# Tuning a minibinder against a nucleotidyltransferase domain protein

The target, a polymerase beta nucleotidyltransferase domain-containing protein: MKTTEVIGGETNRKNSYVIYESKDMIEMLKSVIREHGEVIAAYLYGSAVQGNMRADSDIDIGILLMDDAVPDYLYTIRMAREIRSRCHLDREVDVRILNRRSIRFLHQVLRYGEIVFVRDERKKVEFETSVIKEYLDFKPFLMEYDRTRRRRLLA

The starting binder, 85 residues long: MTINELIDEARSKGSLALLLVVLEQYMAKYGPNLSEEEKEAILNKAAEVAGEKFVQMGLFKDPKNAEKVAKEYLENFLREKGLIK

Structure prediction before any mutation:
């Protein structure tokens, strides 16, 4: 009931997204994640940040861990359950570790995601910079750069 | 053309490659005679332009974050070439 009112009333259900407590959800999510000292940064991505969230949409969270973190195979499942419980969410939560993921996936997180928690801005920027460098190395950008540097731009 | 005019040309052409070459050649030729404050100002303007390009290319959603990453990217680029410390 309250969530329906927040999104401008029930009459807007056909627009297919819920903004009921997105700001409150982000603050609650920050609170939960902050307690996990191994987490450098966290991103919300997928439908939750594109404004397409339906009642049955999953909440996708990407986390960047400290280099010395040693998550076991249940780590992300436990964190997803904790987030769902403590943030009082009525939908599934998917948690993914961003360390050593493919550039294609990481690009999706950076392009379409929103930062929701940062413990260490410098390490977050270092991580994102490494993703950009790898992304540019895949494109024919290096060929354009080489062609361009043959020009004498300064007389 | 001033460095700012060269950076603005790269901005108007939407060319990250041109921006990198402009920075590389300018810092190689004039860098030894620039103060750290002058180098920082050049880097900040270039980071603004590179950040805009990163957003245009779909690499980032948030322009403020794109600019921070762009500045570190440009610093790493120049540092790898021995043009800044």
């Amino acid at each position: 009931m309250k969530t329906t009112e927040v999104i401008g009333g029930e009459t807007n259900r056909k627009n297919s997204y819920v903004i009921y407590e997105s700001k409150d959800m982000i603050e609650m999510l920050k609170s939960v994640i902050r307690e996990h000292g191994e987490v450098i940064a966290a991103y919300l991505y997928g439908s939750a940040v594109q404004g397409n969230m339906r009642a049955d949409s999953d909440i996708d969270i990407g986390i960047l861990l400290m280099d010395d973190a040693v998550p076991d195979y249940l780590y992300t499942i436990r964190m997803a359950r904790e987030i769902r419980s403590r943030c009082h969410l009525d939908r599934e939560v998917d948690v993914r570790i961003l360390n050593r993921r493919s550039i294609r996936f990481l690009h999706q997180v950076l392009r379409y995601g929103e930062i929701v928690f940062v413990r260490d801005e410098r390490k977050k920027v270092e991580f994102e910079t490494s993703v950009i460098k790898e992304y540019l190395d895949f494109k024919p950008f290096l060929m354009e750069y080489d062609r361009t540097r043959r020009r004498r731009l300064l007389a | 053309m001033t460095i700012n005019e060269l950076i603005d040309e790269a901005r108007s052409k939407g060319s990250l490659a041109l921006l990198l070459v402009v920075l590389e050649q300018y810092m190689a030729k004039y860098g030894p005679n620039l103060s750290e404050e002058e180098k920082e100002a050049i880097l900040n303007k270039a980071a603004e332009v590179a950040g805009e390009k990163f957003v245009q290319m779909g690499l980032f959603k948030d322009p403020k974050n794109a600019e921070k990453v762009a500045k570190e990217y440009l610093e790493n680029f120049l540092r790898e070439k021995g043009l800044i410390k």

The site is mostly helical. The target's I132, Y135, L136, F141 and Y145 form a largely nonpolar middle, with charged residues such as K124 and E128 on one flank and an arginine-rich tail on the other. The binder meets it with helices 2, 3 and 4 and the loop before helix 4. Throughout, residues numbered above 100 are the target's and the rest are the binder's.

All structures and binding outcomes here are computed, not measured. Each step mutates the parent, meaning the best design so far.

## Step 1. E24I and G58D

What happens to predicted affinity when E24I and G58D enter the binder? It falls sharply.

In the parent, E24 on helix 2 hydrogen-bonds to the target's Y145 and forms a salt bridge with R149, while the backbone of loop residue G58 bonds to R111. The variant has no reliable pose. Isoleucine cannot make glutamate's polar contacts, and aspartate may strain a loop shaped around glycine, so either could be responsible.

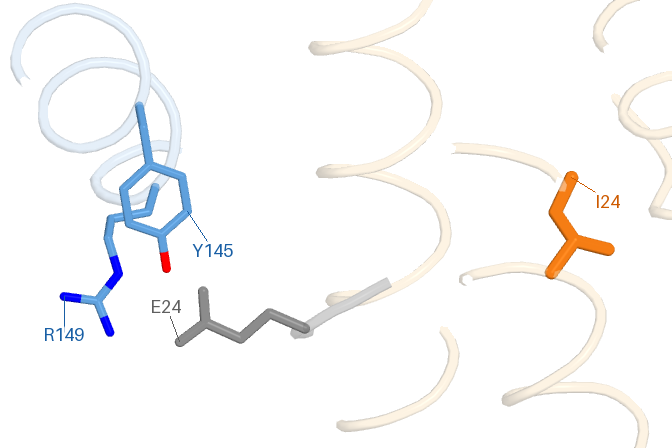
E24I overlaid on the parent's pose near Y145 and R149, with the old side chain gray, the new one orange and target residues blue. Throughout, dashed lines are the polar contacts of just the one model drawn; the text counts only contacts that most of the models share.

## Step 2. Q25H and Y73F

True or false: Q25H with Y73F changes predicted binding very little. False; it deteriorates greatly.

Q25 on helix 2 hydrogen-bonds to the backbone of the target's tail, and Y73 on helix 4 lies against K133 and L136. The variant cannot be placed with confidence. Histidine may not reproduce glutamine's bonding geometry, or the tyrosine hydroxyl may matter.

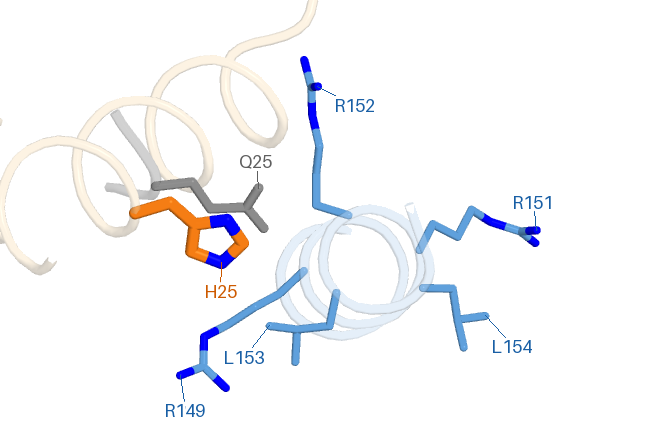
Q25H beside the target's R149, R151, R152, L153 and L154.

## Step 3. F54Y and E72D

Is the computed effect of F54Y with E72D enhancing, neutral or detrimental? Strongly detrimental.

F54 on helix 3 rests on the target's I132 and L136, and E72 on helix 4 lies along V125 and T129. No convincing complex emerges. A hydroxyl may be unwelcome in the nonpolar patch, while the shorter aspartate may lose glutamate's packing.

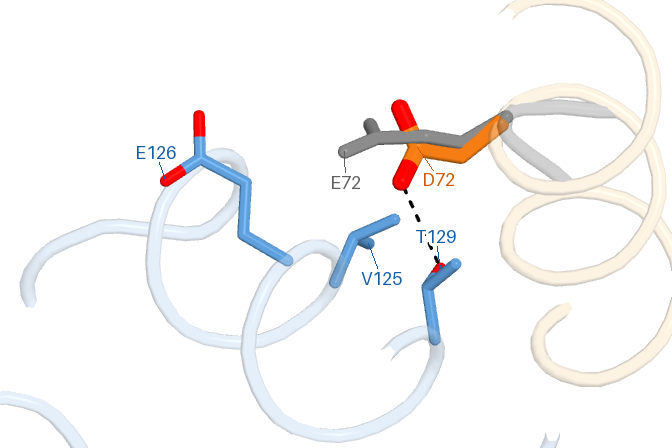
E72D near the target's V125, E126 and T129.

## Step 4. Y26V

Quick check on Y26V: predicted gain, loss or wash? A loss.

Y26 on helix 2 leans on L154, near the target's end. With valine, the binding pose is uncertain. This small, beta-branched residue may fall short of the leucine or make the helix less stable.

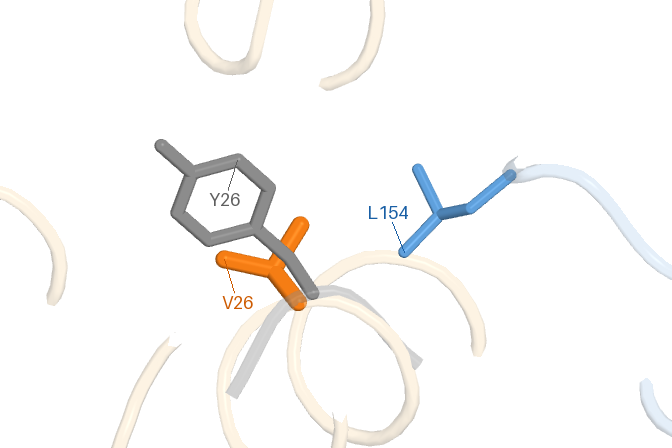
Y26V next to the target's L154.

## Step 5. E24R and Y73L

Is modelled binding enhanced by E24R with Y73L? No, it is greatly diminished.

The parent's E24 pairs with the target's R149, so arginine there would probably be repelled. Leucine also removes the ring that covers K133 and L136. Without a dependable structure, both explanations remain open.

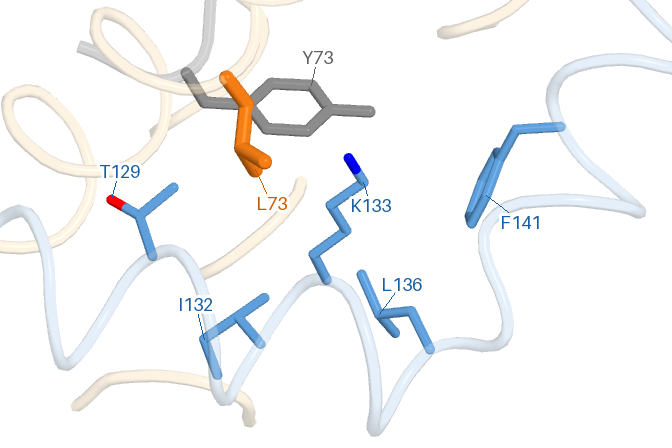
Y73L among the target's T129, I132, K133, L136 and F141.

## Step 6. L18E

What happens to predicted affinity when L18E is introduced? It rises, and this variant becomes the parent.

L18 on helix 2 touches the target's L153; glutamate keeps that contact and also reaches T148. The binder's S15 gains a hydrogen bond to E144, while Q25 gives up its bonds to the backbone of R149 and R151 and its packing against L153. A negative charge plausibly suits the arginine-rich tail, although E18 shows no salt bridge here.

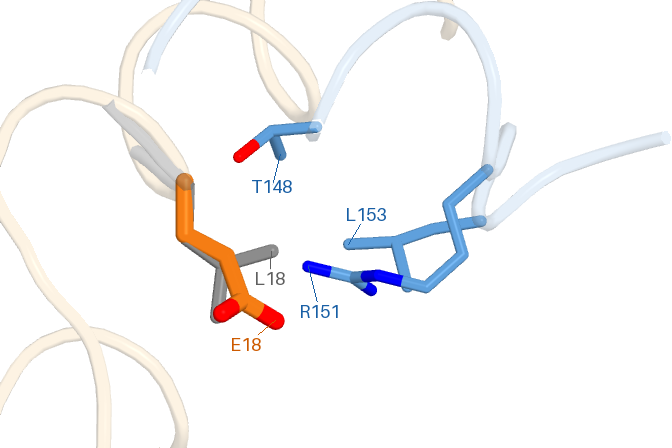
L18E with the target's T148, R151 and L153.

## Step 7. F54A

True or false: F54A leaves computed binding close to the parent's. False; it is far weaker.

Alanine removes the ring lying on the target's I132 and L136, and no trustworthy pose remains. As the only mutation, it suggests that nonpolar bulk here supports the interface, the binder's own fold, or both.

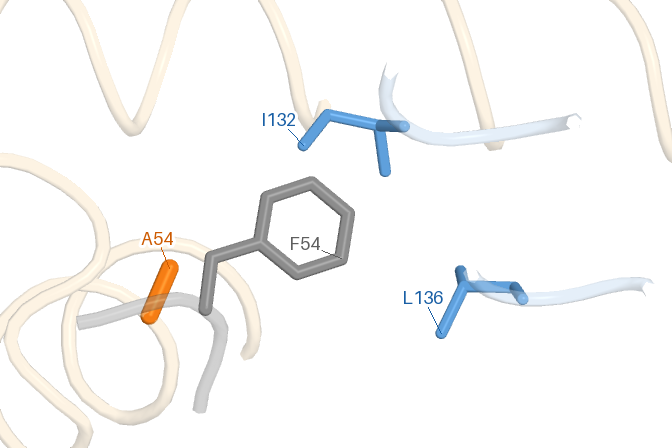
F54A overlaid on the parent's pose, by the target's I132 and L136.

## Step 8. Q25D and L59I

How would you classify the predicted effect of Q25D with L59I: enhancing, neutral or detrimental? Detrimental.

D25 trades glutamine's packing and backbone bonds for salt bridges with the target's R149 and R152. In the loop, L59 spans I132 and Y135, but isoleucine reaches only I132. The binder's L16 and F54 also lose touch with L136. The new charge pairs apparently do not repay these losses.

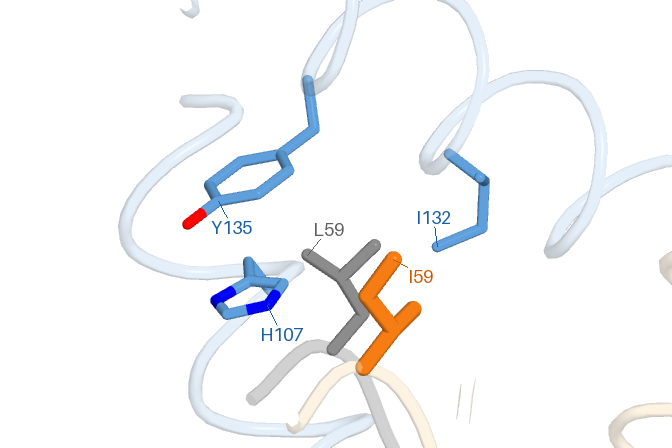
L59I near the target's H107, I132 and Y135.

## Step 9. N76H and F77V

Are N76H and F77V together a gain, a loss or a wash? A predicted wash, so the parent stays.

On helix 4, N76 only grazes the target's T129, whereas histidine meets K133 and hydrogen-bonds to it. Valine gives up F77's contact with Y145. The binder's E24 settles against Y145 but loses its packing and salt bridge with R149. These changes may cancel.

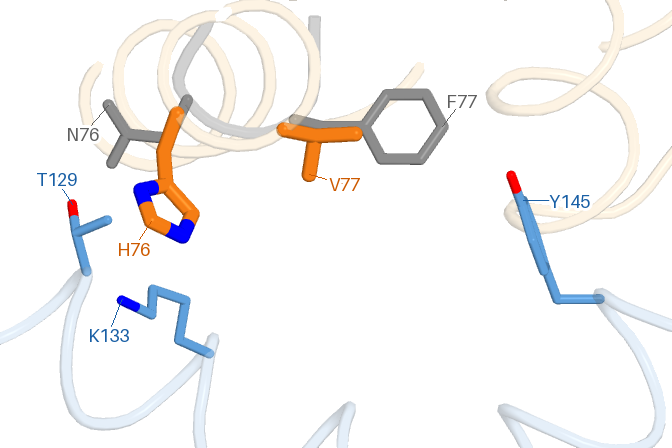
N76H and F77V with the target's T129, K133 and Y145.

## Step 10. V69L

Does V69L enhance predicted binding? No, it reduces it severely.

V69 on helix 4 sits against the target's E128 and T129. Leucine is also nonpolar, yet the variant finds no clear docking position. The helices probably approach too closely here for a longer side chain.

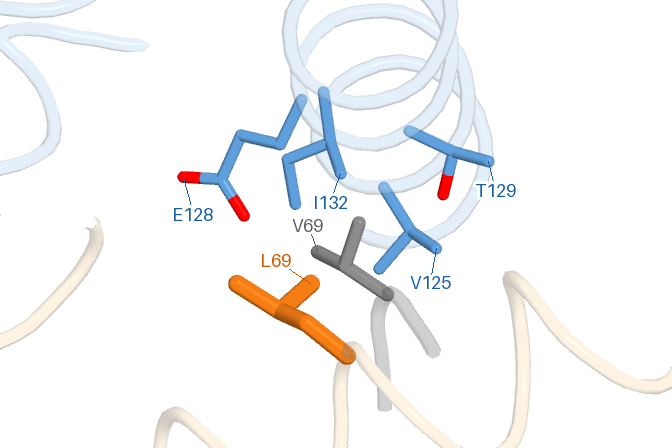
V69L facing the target's V125, E128, T129 and I132.

## Step 11. V69H

What does V69H do to computed affinity? It drops steeply.

Histidine brings a polar ring to where valine meets the target's E128 and T129, and again the pose is unresolved. Leucine and histidine differ in chemistry but are both larger than valine, which points to limited room.

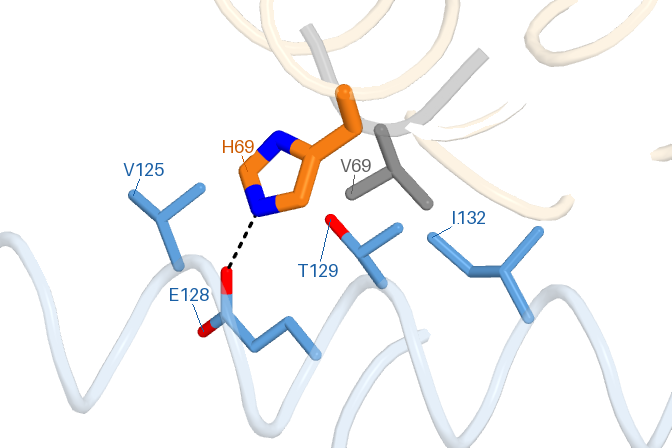
V69H facing the target's V125, E128, T129 and I132.

## Step 12. N65E

True or false: N65E makes little difference to modelled binding. False; it worsens markedly.

N65 on helix 4 hydrogen-bonds to the target's K124 and E128. Glutamate forms a salt bridge with K124 but puts its charge near E121 and E128. The binder also loses F60's contact with L110 and K81's bond to Y145. A neutral amide, able to donate and accept hydrogen bonds, seems better suited to these mixed charges.

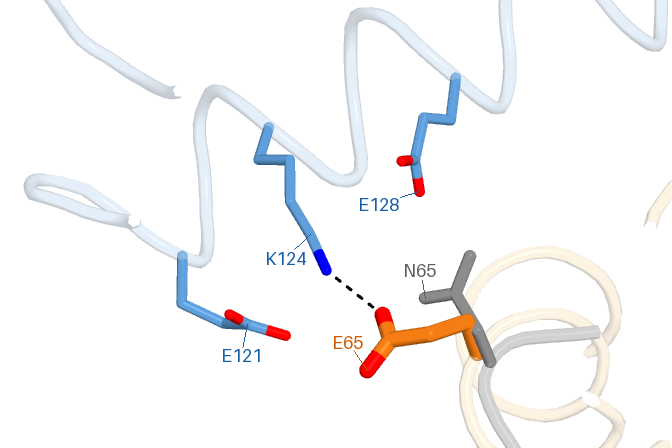
N65E among the target's E121, K124 and E128.

## Step 13. Q25E and F60L

Is Q25E with F60L predicted to be enhancing, neutral or detrimental? Strongly enhancing, and both join L18E in the parent.

E25 gives up glutamine's bonds to the backbone of the target's L153 and L154, but stays against R152 and forms a salt bridge with it. In the loop, L60 keeps phenylalanine's contacts with L110 and I132 while leaving E128. The binder's E24 stops packing against R149, and F54 against L136.

Glutamate may add charge attraction while preserving glutamine's reach, and leucine may ease crowding near E128. Neither is tested alone, so the credit cannot be divided.

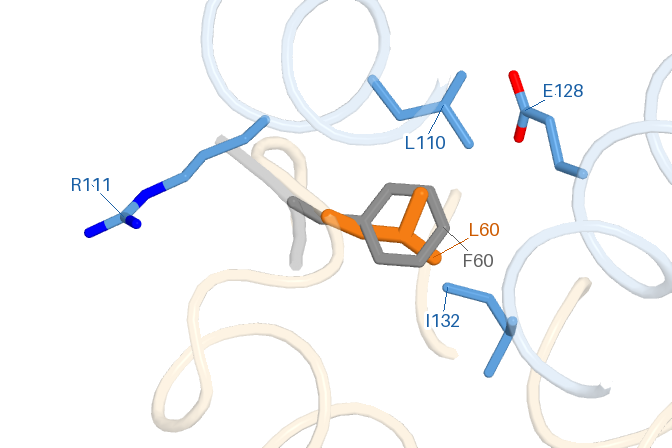
F60L beside the target's L110, R111, E128 and I132.

## Step 14. L16F and F54N

Quick check on L16F with F54N: gain, loss or wash? A large predicted loss.

L16 on helix 2 fits against the target's L136 and F141, and F54 still covers I132. The variant yields no credible pose. Phenylalanine may crowd position 16, while asparagine takes away nonpolar bulk at 54, as alanine does.

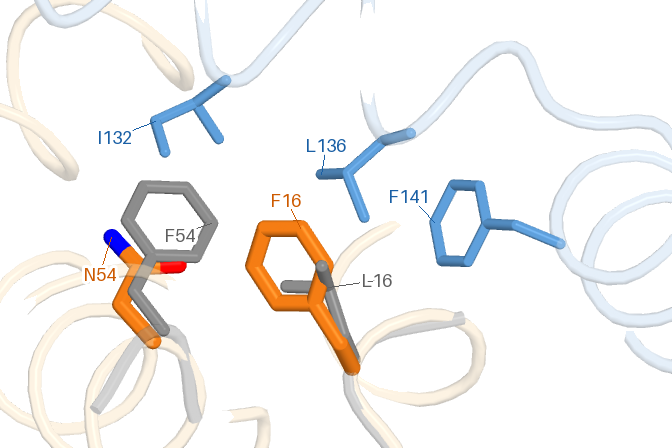
L16F and F54N with the target's I132, L136 and F141.

## Step 15. V22I

Is computed binding enhanced by V22I? No, it is essentially unaltered, and the parent is kept.

Valine and isoleucine alike only brush the target's R152 from helix 2. The extra carbon apparently has little to do at this edge of the interface.

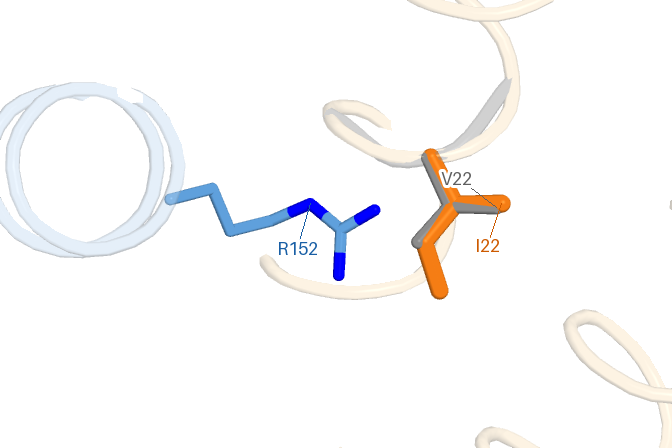
V22I near the target's R152.

## Step 16. E72R

What happens to predicted affinity with E72R? It holds steady, and the mutation is not carried forward.

E72 lies along the target's V125 and T129, close to the like charge of E126. Arginine keeps the V125 and T129 contacts and pairs with E126, but approaches the positive R122. One repulsion may simply replace another.

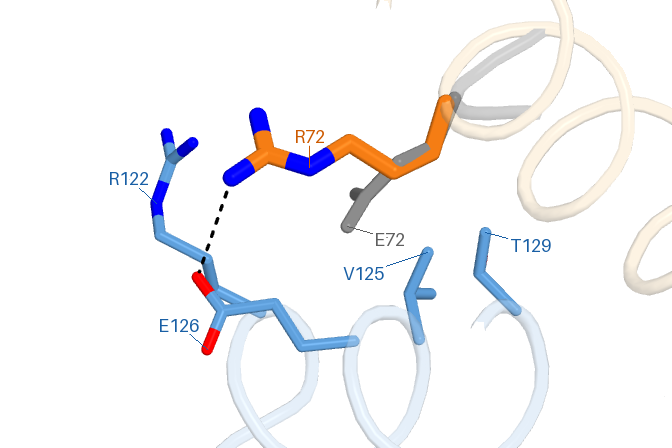
E72R among the target's R122, V125, E126 and T129.

## Step 17. E24D and F54R

True or false: E24D with F54R barely alters predicted binding. False; it deteriorates badly.

No well-defined complex is found. Aspartate may be too short to keep E24's hydrogen bond to the target's Y145, and arginine brings charge to where F54 meets the nonpolar I132.

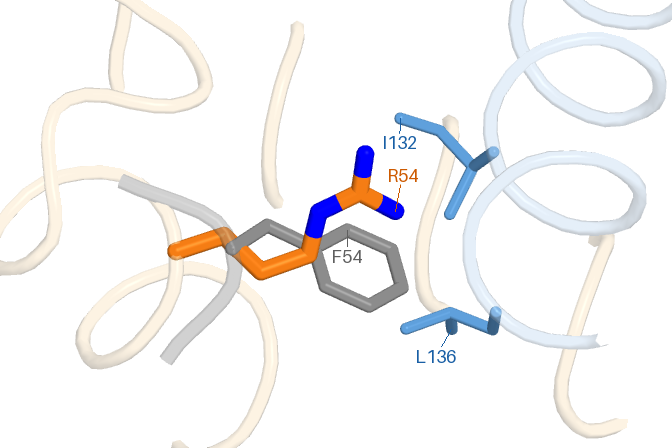
F54R overlaid on the parent's pose, by the target's I132 and L136.

## Step 18. L16P and L59A

Is the modelled effect of L16P with L59A enhancing, neutral or detrimental? Heavily detrimental.

Proline loses L16's hold on the target's L136 and F141 and may distort helix 2, where the neighbouring A17 also leaves F141. A59 retains Y135 but no longer reaches I132. The binder's F54 and M57 pick up contact with L136, evidently without making up the difference.

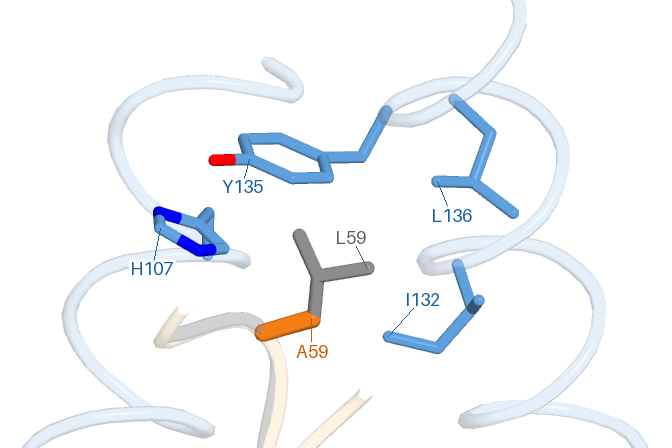
L59A near the target's H107, I132, Y135 and L136.

## What this target wants from a binder

The best design carries L18E, Q25E and F60L, and is predicted to bind far better than the start, with a confidently modelled interface.

Its sequence: MTINELIDEARSKGSLAELLVVLEEYMAKYGPNLSEEEKEAILNKAAEVAGEKFVQMGLLKDPKNAEKVAKEYLENFLREKGLIK

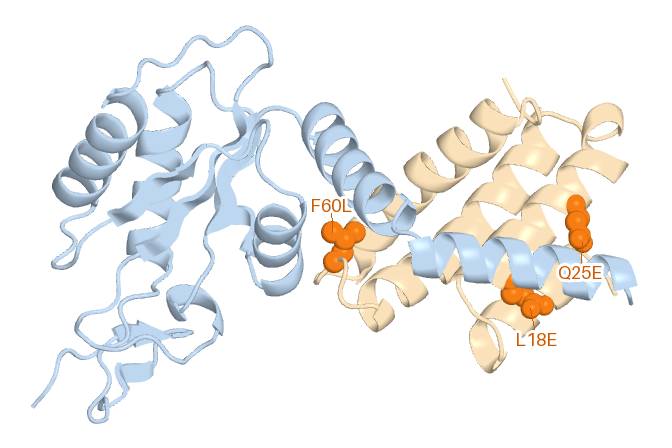
The final complex, with the target pale blue, the binder pale orange and the side chains changed by L18E, Q25E and F60L as orange spheres.

Across the target's middle, the predictions favor nonpolar side chains: the binder's L16 against L136 and F141, F54 against I132, L59 across I132 and Y135, and L60 between L110 and I132. Y73 adds a ring over K133 and L136. Every variant altering 16, 54, 59 or 73 fares worse, though among these only F54 is replaced alone.

Toward the target's basic tail, they favor glutamates on helix 2. In the final design, E18 pairs with R151, E25 pairs with R152, and E24 hydrogen-bonds to Y145. Nearby, tyrosine is preferred to valine at binder position 26.

On helix 4, they favor a neutral amide at 65 and a compact valine at 69. Position 72 tolerates glutamate or arginine, both long enough to lie along the target's V125 and T129.

The predictions argue against enlarging V69, stripping the ring from F54, or adding a charge for one partner without checking its neighbours. New salt bridges accompany better, unchanged and worse outcomes here, so each has to be weighed against nearby like charges and any packing that is lost.